Mutations in a nanobody directed at a nuclease A inhibitor-like protein

The target was a nuclease A inhibitor-like protein from Hymenobacteraceae: MENTNASAFTNDLLQGLKQHSEGLYYLSETDAPFEVVHFPASQGQEPTNEELTDWAGKEAGEKVETVELRYFFRNMSKETAEMSEEEKAYAVRFQELQLFIEQHLQEAKVYRVGQRRITALVLGKPQTGGFAGLKTNLVET

The binder began as this nanobody, numbered sequentially along its chain: QVQLQESGGGLVQAGGSLRLSCAASGNEFGIYVMGWYRQAPGKEREFVAAITYSGKSYYADSVKGRFTISRDNAKNTVYLQMNSLKPEDTAVYYCASIPPRYWGQGTQVTVSS

In silico complex, binder last:
């Protein structure tokens, strides 16, 4: 039996993920937007590789690599003296996205699924259980 | 959806001042870094200023020291105080999120010599 208050808290979380990621692109050899994802039925302490490959839309047996949230966003959230003021303001959007994730999702980390054409799942644990976060695609050679 | 409405433009003599306003309506959670861009006839739209939700501001070199961006989070409104205006500041000024996804219709600023 689902609690109406739990559904409202979940909707606010997913809306916040959408709002904080809106207009942002993960920069790689391709630039890709973020999609909000929610997997309420998963009950393990961590997602299994089988779950991650399925959620990423990849075939079973694809490589799965885990990286820290701060590492994943490192190049997009950094302000440097060489950057224009507009670039610095853009980087702040990534800083605020990362902060929102850390504040609302426990044990958030990034699962990179695949090789060269990678689907990245940024996932943490909402208070209501399961996993929630963001999905994007990137290309690395 | 976020809707942005600019106001406060007009005709002013060089050396004068104007204050632009941008009222945002819709989902307040989607407007954390806001800014102003401008576009003069025949030129590309260029960045002018941005402000974060906490009040940290960023300015294009061409306007530093003359323009001040501010915001009132309770009113969901961003302001651009433009002082010591020059004919080169003549443009349509647009309010936008950073990076720009939604634009208002713009407000014309014309600075006469």

All structures and outcomes described here were computed, and none rests on a measured affinity.

The first mutant combined p.Phe29Tyr, p.Thr52Ser and p.Pro100Arg. Thr52 in CDR2 had rested against target Val92, while Phe29 in CDR1 and Pro100 in CDR3 had no lasting contacts. Once these mutations were introduced, the nanobody was predicted to bind more tightly, and it became the current lead. Ser52 kept the Val92 contact and, like nearby binder Ser54, gained hydrogen bonding to target Glu96. Arg100 formed a salt bridge with target Glu86, and Tyr29 grazed target Asp12 and Gln19. The new polar pairings probably helped, although no mutation was tested alone.

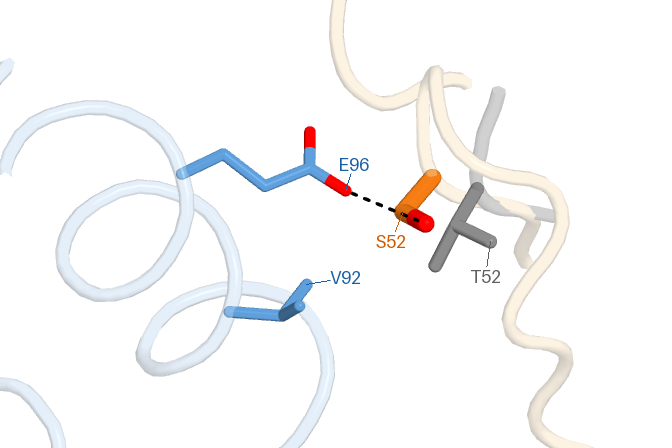
p.Thr52Ser beside target Val92 and Glu96, with the old side chain gray, the new one orange and target residues blue. Dashes in these pictures mark polar contacts in a single prediction; the text goes by what most predictions agree on, which may be fewer bonds.

Next came p.Asn27Gly and p.Tyr58Val. Asn27 in CDR1 had hydrogen-bonded to target Gln19; Tyr58 in CDR2 had hydrogen-bonded to target Glu79 and lain across Glu85, Lys88, Ala89 and Val92. By the model's reckoning, this variant was a far weaker binder than the current lead. No reliable pose emerged. Valine was probably too short to cover that helical surface, though losing Asn27 may also have mattered.

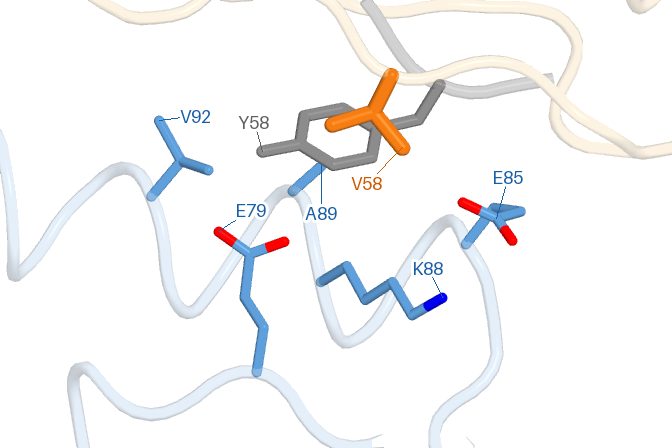
p.Tyr58Val with target Glu79, Glu85, Lys88, Ala89 and Val92.

The mutations p.Tyr29Phe, p.Lys56Gln and p.Arg100His altered the lightly engaged Tyr29 and two salt-bridging residues, CDR2 Lys56 (to target Glu79) and Arg100 (to target Glu86). The mutant looked like a large step backward in the predictions. Phe29 lost contact, Gln56 only brushed the target, and His100 made a hydrogen bond to Glu86. Removing two positive charges opposite glutamates was a plausible cause.

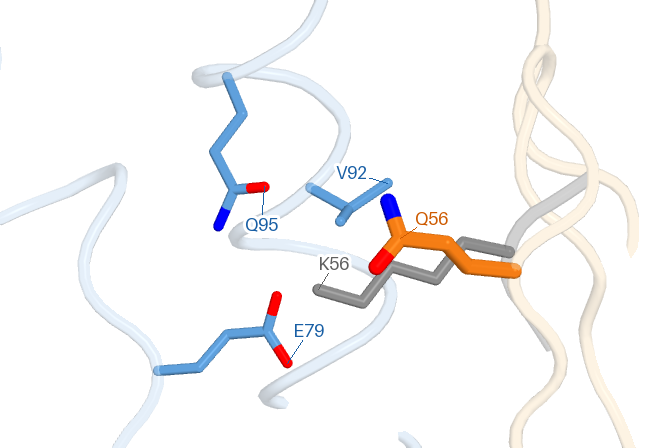
p.Lys56Gln with target Glu79, Val92 and Gln95.

Another mutant carried p.Tyr32Val, p.Val33Thr and p.Tyr58Phe. In CDR1, Tyr32 had contacted target Gln19 and His20, and Val33 target Ala89, Val92 and Arg93; Tyr58 had spanned the helix and reached target Glu79. With these mutations, predicted binding tightened, and all three passed into the current lead. Val32 met target Gln19 and Arg93, Thr33 retained only Arg93, and Phe58 kept the helical contacts while releasing Glu79. Binder Tyr29 and Tyr53 gained target Lys18 and His20, respectively. The ring at 58 thus seemed more important than its hydroxyl.

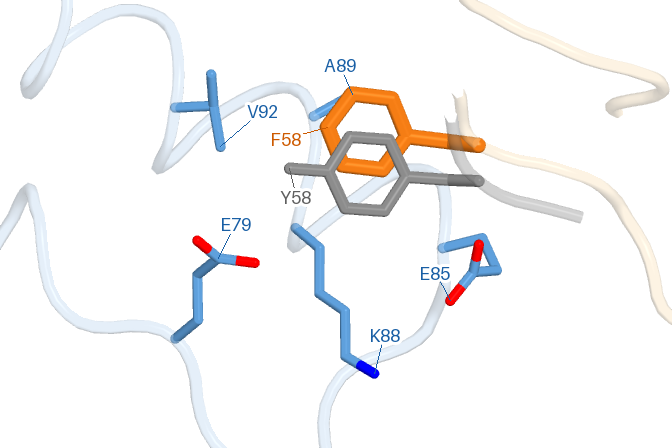
p.Tyr58Phe with target Glu79, Glu85, Lys88, Ala89 and Val92.

The combination p.Thr33Trp, p.Ala50Leu and p.Tyr53Leu followed. Thr33 had leaned on target Arg93; in CDR2, Ala50 had skimmed target Ala89, and Tyr53 had contacted target His20 and made a backbone hydrogen bond to Glu96. The model rated this variant a much weaker binder than the current lead. Trp33 reached target Ala89, Val92, Arg93 and Glu96, but both leucines made only glancing contact, and binder Tyr29 left target Lys18 and Gln19 for Asp12. The added bulk may have disturbed the surrounding fit.

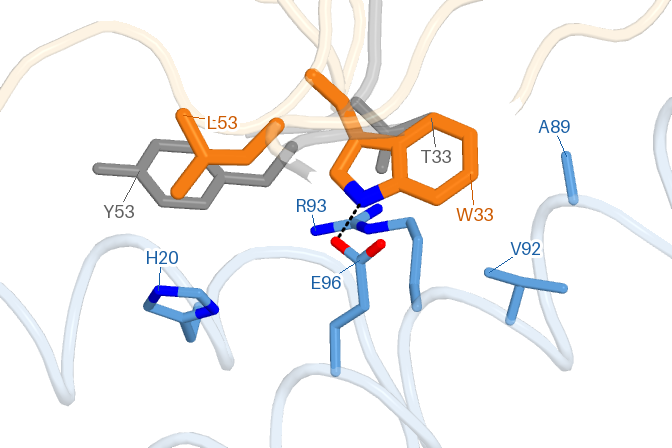
p.Thr33Trp and p.Tyr53Leu with target His20, Ala89, Val92, Arg93 and Glu96.

The pair p.Ser52Ile and p.Arg100His replaced the partners of target Glu96 and Glu86, respectively. Computationally, the mutant was a major setback, and it could not be placed with confidence. Isoleucine is larger than serine and has no hydroxyl to offer a carboxylate, while histidine is mostly uncharged, so either mutation could have contributed.

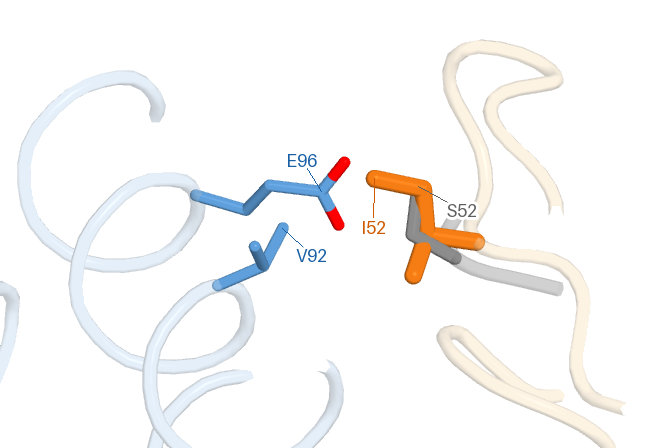
p.Ser52Ile with target Val92 and Glu96.

Within CDR2, p.Ser52Leu, p.Ser54Lys and p.Phe58Tyr were made together. Both serines had hydrogen-bonded to target Glu96, and Phe58 had covered the target helix from Glu85 to Val92. Once these were introduced, expected binding became far weaker, with no dependable pose. Since earlier leads had accommodated Tyr58, suspicion fell on the larger residues at 52 and 54.

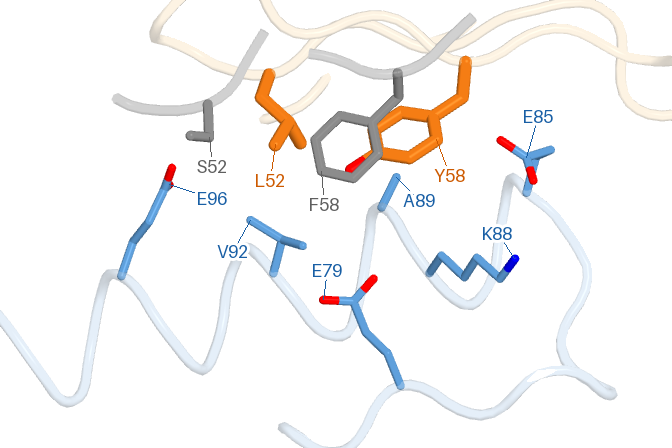
p.Phe58Tyr and p.Ser52Leu with target Glu79, Glu85, Lys88, Ala89, Val92 and Glu96.

The next mutant held p.Gly30Asn, p.Ala50Ile and p.Tyr102Asn. Gly30 in CDR1 and Ala50 had lightly touched target Gln19 and Ala89, respectively, and Tyr102 in CDR3 had hydrogen-bonded to target Glu22. By the model's estimate, it bound more weakly than the current lead. Asn30 remained peripheral and Asn102 lost contact. Ile50 pressed against target Glu86 and Ala89, while binder Ile98 lost Ala89 and binder Tyr59 lost its backbone hydrogen bond to target Glu85. The larger residue at 50 may have displaced its neighbours.

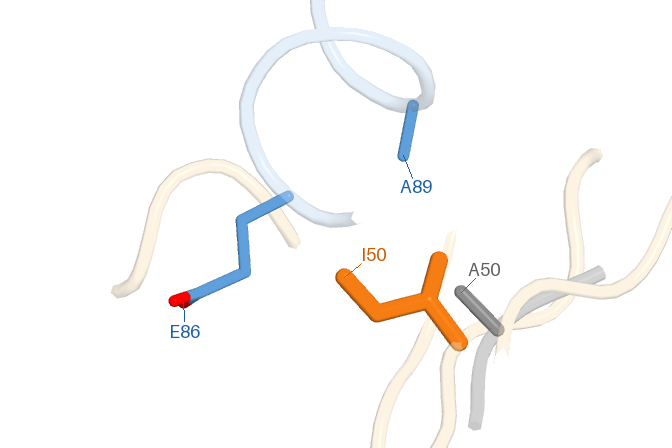
p.Ala50Ile with target Glu86 and Ala89.

The mutations p.Gly30Ser, p.Ile98Val and p.Arg101Gly were then combined. In CDR3, Ile98 had nestled against target Ala89 and Tyr90, with a backbone hydrogen bond to Arg93. Gly30 and Arg101 had merely grazed target Gln19 and Glu22, respectively. The mutant looked like a step backward in the model. The pose shifted: Ser30 gained a backbone hydrogen bond to Gln19, Gly101 stayed marginal, and binder Thr33 took over from Ser52 at target Glu96. Val98 kept only its backbone bond, suggesting that it was too short to fill the site.

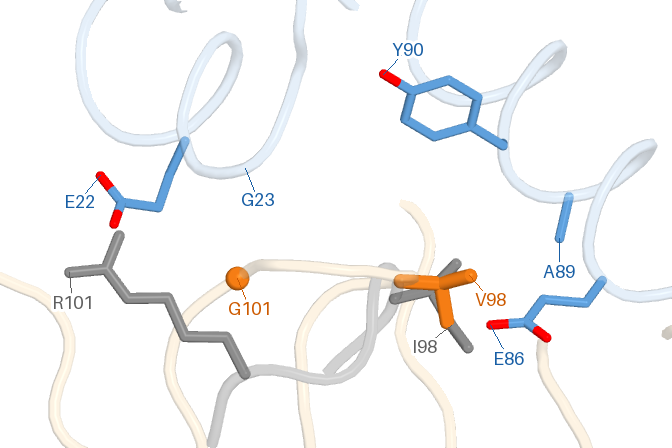
p.Ile98Val and p.Arg101Gly with target Glu22, Gly23, Glu86, Ala89 and Tyr90.

In the mutant with p.Tyr29Phe and p.Ile98Leu, the original residues had contacted target Lys18 and Gln19 (Tyr29) and target Ala89, Tyr90 and Arg93 (Ile98). These mutations left predicted binding neither tighter nor weaker, and were not retained. Phe29 only brushed Gln19. Leu98 preserved the Ala89 contact and the Arg93 backbone bond, exchanging Tyr90 for target Glu86. An aliphatic side chain of the same size apparently sufficed.

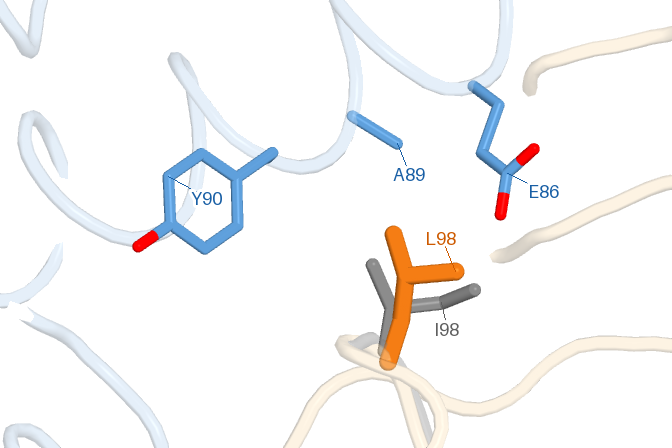
p.Ile98Leu with target Glu86, Ala89 and Tyr90.

Two CDR2 mutations, p.Ser54Leu and p.Ser57Thr, came next. Ser54 had hydrogen-bonded to target Glu96 through both backbone and side chain, whereas Ser57 had no persistent contact. By the model's reckoning, the variant was a stronger binder, and it became the current lead. Leu54 kept the backbone bond and packed against Glu96, and binder Lys56 gained contact with target Val92. Thr57 stayed clear of the target, so nonpolar packing by Leu54 was the likelier explanation, though it was not isolated.

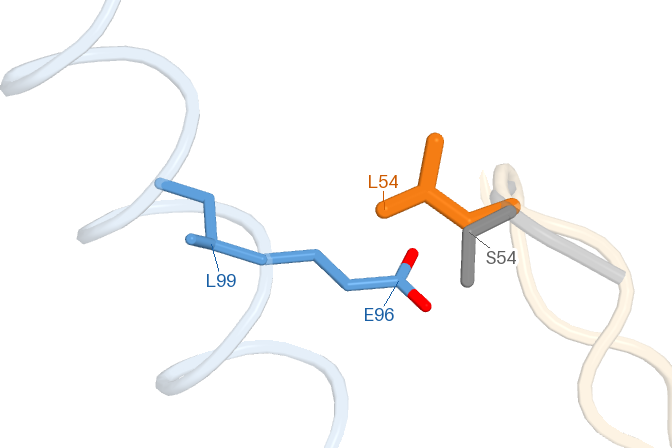
p.Ser54Leu with target Glu96 and Leu99.

The pair p.Tyr59Phe and p.Ile98Glu altered CDR2 Tyr59, whose backbone had bonded to target Glu85, and Ile98, which had contacted target Ala89 and Arg93. The predictions showed a large step backward. Both backbone hydrogen bonds survived, but Glu98 lost the Ala89 packing and sat close to target Glu86. Repulsion between the carboxylates was the probable cause.

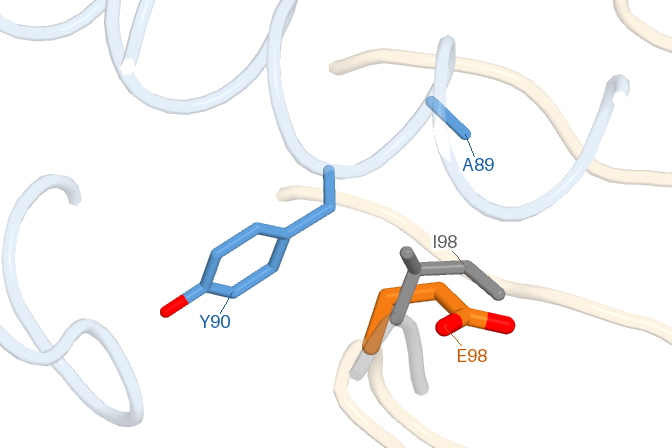
p.Ile98Glu with target Ala89 and Tyr90.

Another mutant joined p.Ser52Ile, at the hydrogen bond to target Glu96, with p.Ile98Phe, at the contact with target Ala89. Once both were introduced, modelled binding became much weaker, and no credible pose was found. This matched the earlier mutants with large aliphatic residues at 52, leaving the effect of Phe98 uncertain.

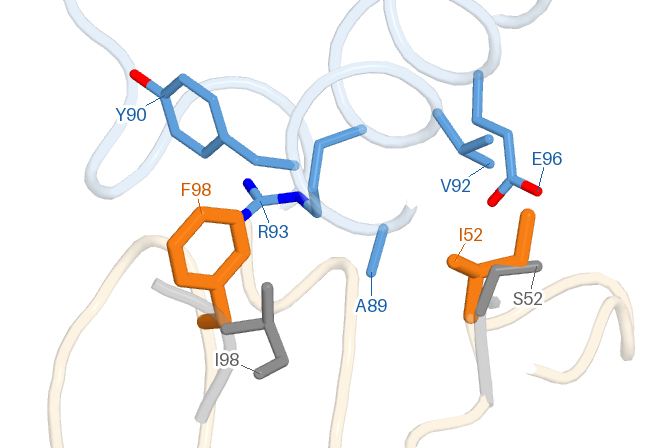
p.Ile98Phe and p.Ser52Ile, laid onto the earlier design's pose, with target Ala89, Tyr90, Val92, Arg93 and Glu96.

The mutations p.Tyr29Val and p.Tyr53Leu removed two rings. Tyr29 had lain along target Gln15, Lys18 and Gln19, and Tyr53 against target His20. The model judged the variant about as good a binder as the current lead, which was kept. Val29 contacted target Glu22 instead, and Leu53 retained only the backbone hydrogen bond to target Glu96. Neither ring appeared essential.

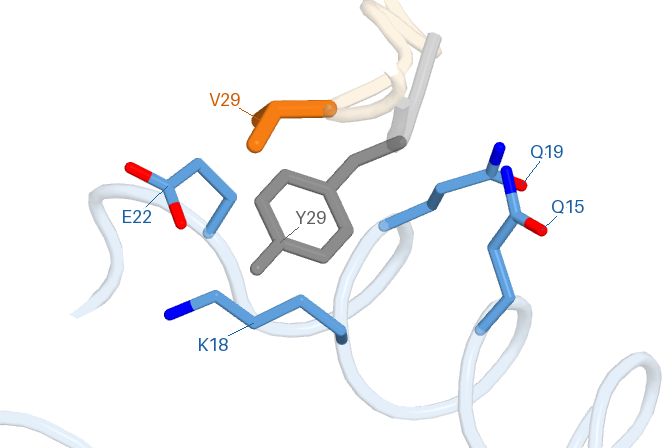
p.Tyr29Val with target Gln15, Lys18, Gln19 and Glu22.

The set p.Tyr29Glu, p.Thr33Leu and p.Ser52Ala changed the binder's contacts with the target's Gln15–Gln19 stretch, Arg93 and Glu96, respectively. In the calculations, the mutant looked like a step backward. Glu29 hydrogen-bonded to Gln15 and still met Gln19, and Leu33 added target Ala89, but Ala52 only skimmed Glu96 and binder Tyr53 lost target His20. Losing the serine hydroxyl may have outweighed the new contacts.

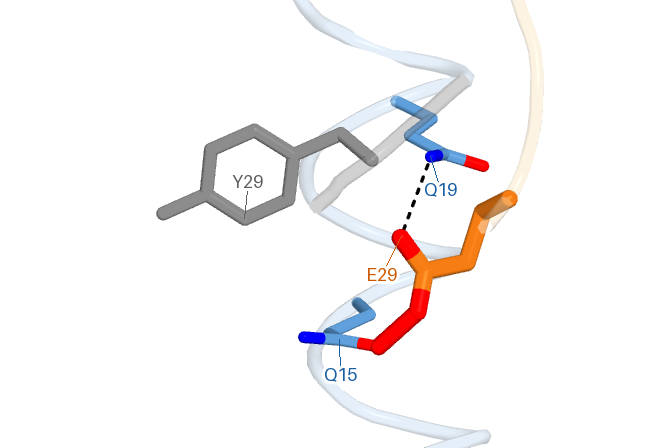
p.Tyr29Glu with target Gln15 and Gln19, the old binder laid onto the new pose.

The mutations p.Glu28Arg, p.Tyr29Arg and p.Arg100Gln were also combined. Glu28 in CDR1 had grazed target Gln15, Tyr29 had covered target Gln15, Lys18 and Gln19, and Arg100 had paired with target Glu86. With these in place, predicted binding was essentially unchanged, and the current lead stood. Arg28 made no lasting contact, Arg29 formed a salt bridge with target Asp12, and Gln100 hydrogen-bonded to Glu86. Either the new salt bridge offset the lost one, or a neutral donor at 100 was sufficient.

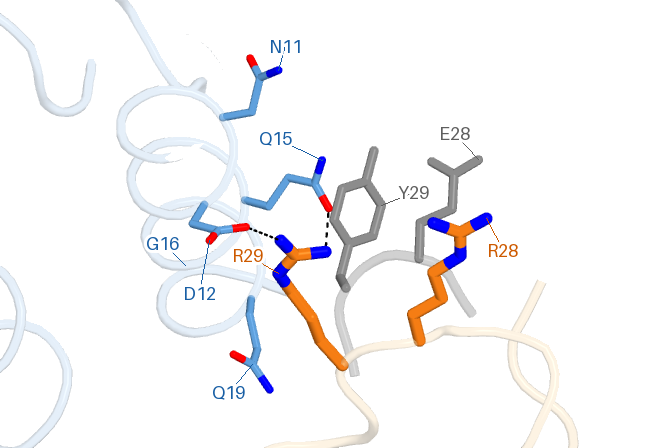
p.Tyr29Arg and p.Glu28Arg with target Asn11, Asp12, Gln15, Gly16 and Gln19, the old binder laid onto the new pose.

A further mutant carried p.Val32Leu, p.Thr33Gln and p.Ile98Tyr. All three original residues had contacted target Arg93, with Val32 also meeting target Gln19 and His20, and Ile98 target Ala89. By the model's reckoning, it was a far weaker binder than the current lead. Leu32 lost Arg93, yet Gln33 and Tyr98 gained hydrogen bonds to the target backbone at Ala89 and Glu86, respectively, and Tyr98 packed more widely. The contacts did not explain the decline, although crowding was possible.

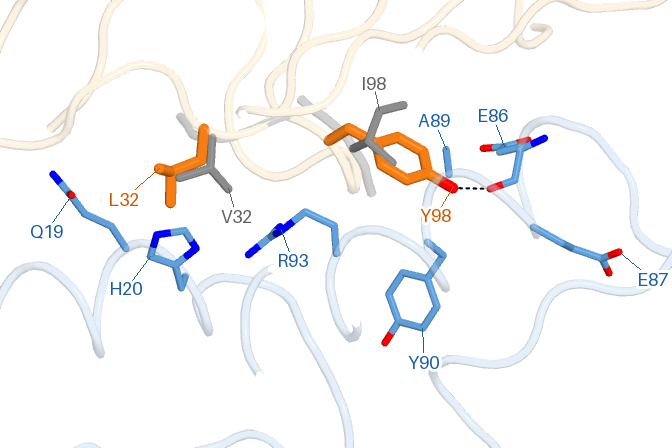
p.Ile98Tyr and p.Val32Leu with target Gln19, His20, Glu86, Glu87, Ala89, Tyr90 and Arg93.

The best design overall was therefore the lead that arose with p.Ser54Leu and p.Ser57Thr. It also carried p.Phe29Tyr, p.Tyr32Val, p.Val33Thr, p.Thr52Ser, p.Tyr58Phe and p.Pro100Arg, had a confidently modelled interface, and was predicted to bind far better than the starting nanobody.

Its sequence was: QVQLQESGGGLVQAGGSLRLSCAASGNEYGIVTMGWYRQAPGKEREFVAAISYLGKTFYADSVKGRFTISRDNAKNTVYLQMNSLKPEDTAVYYCASIPRRYWGQGTQVTVSS

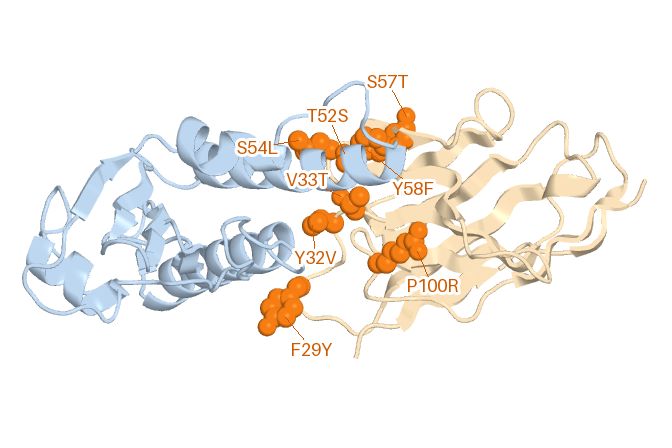
The final complex, with the target pale blue, the binder pale orange and side chains differing from the start as orange spheres.

The predictions favored a binder fitted closely to the target helix from Glu85 to Glu96. They preferred an aromatic ring at binder position 58 across target Glu85, Lys88, Ala89 and Val92, isoleucine or leucine at 98 against Ala89, and serine at 52 with leucine at 54 beside Glu96. Framework Tyr37 and Phe47, never varied, met target Glu85 and Glu86. Binder Lys56, Arg100 and Arg101 matched the acidic target residues Glu79, Glu86 and Glu22, although glutamine at 100 was tolerated in one combination. Binder positions 29 and 53 were comparatively permissive.

The predictions disfavored mutants with larger side chains at 33 or 50, large aliphatic residues or alanine at 52, valine at 58, and shorter, acidic or aromatic residues at 98. Because mutations always came in groups, these preferences remained inferences, but compact residues and complementary charges generally fared better than bulk that merely added contacts.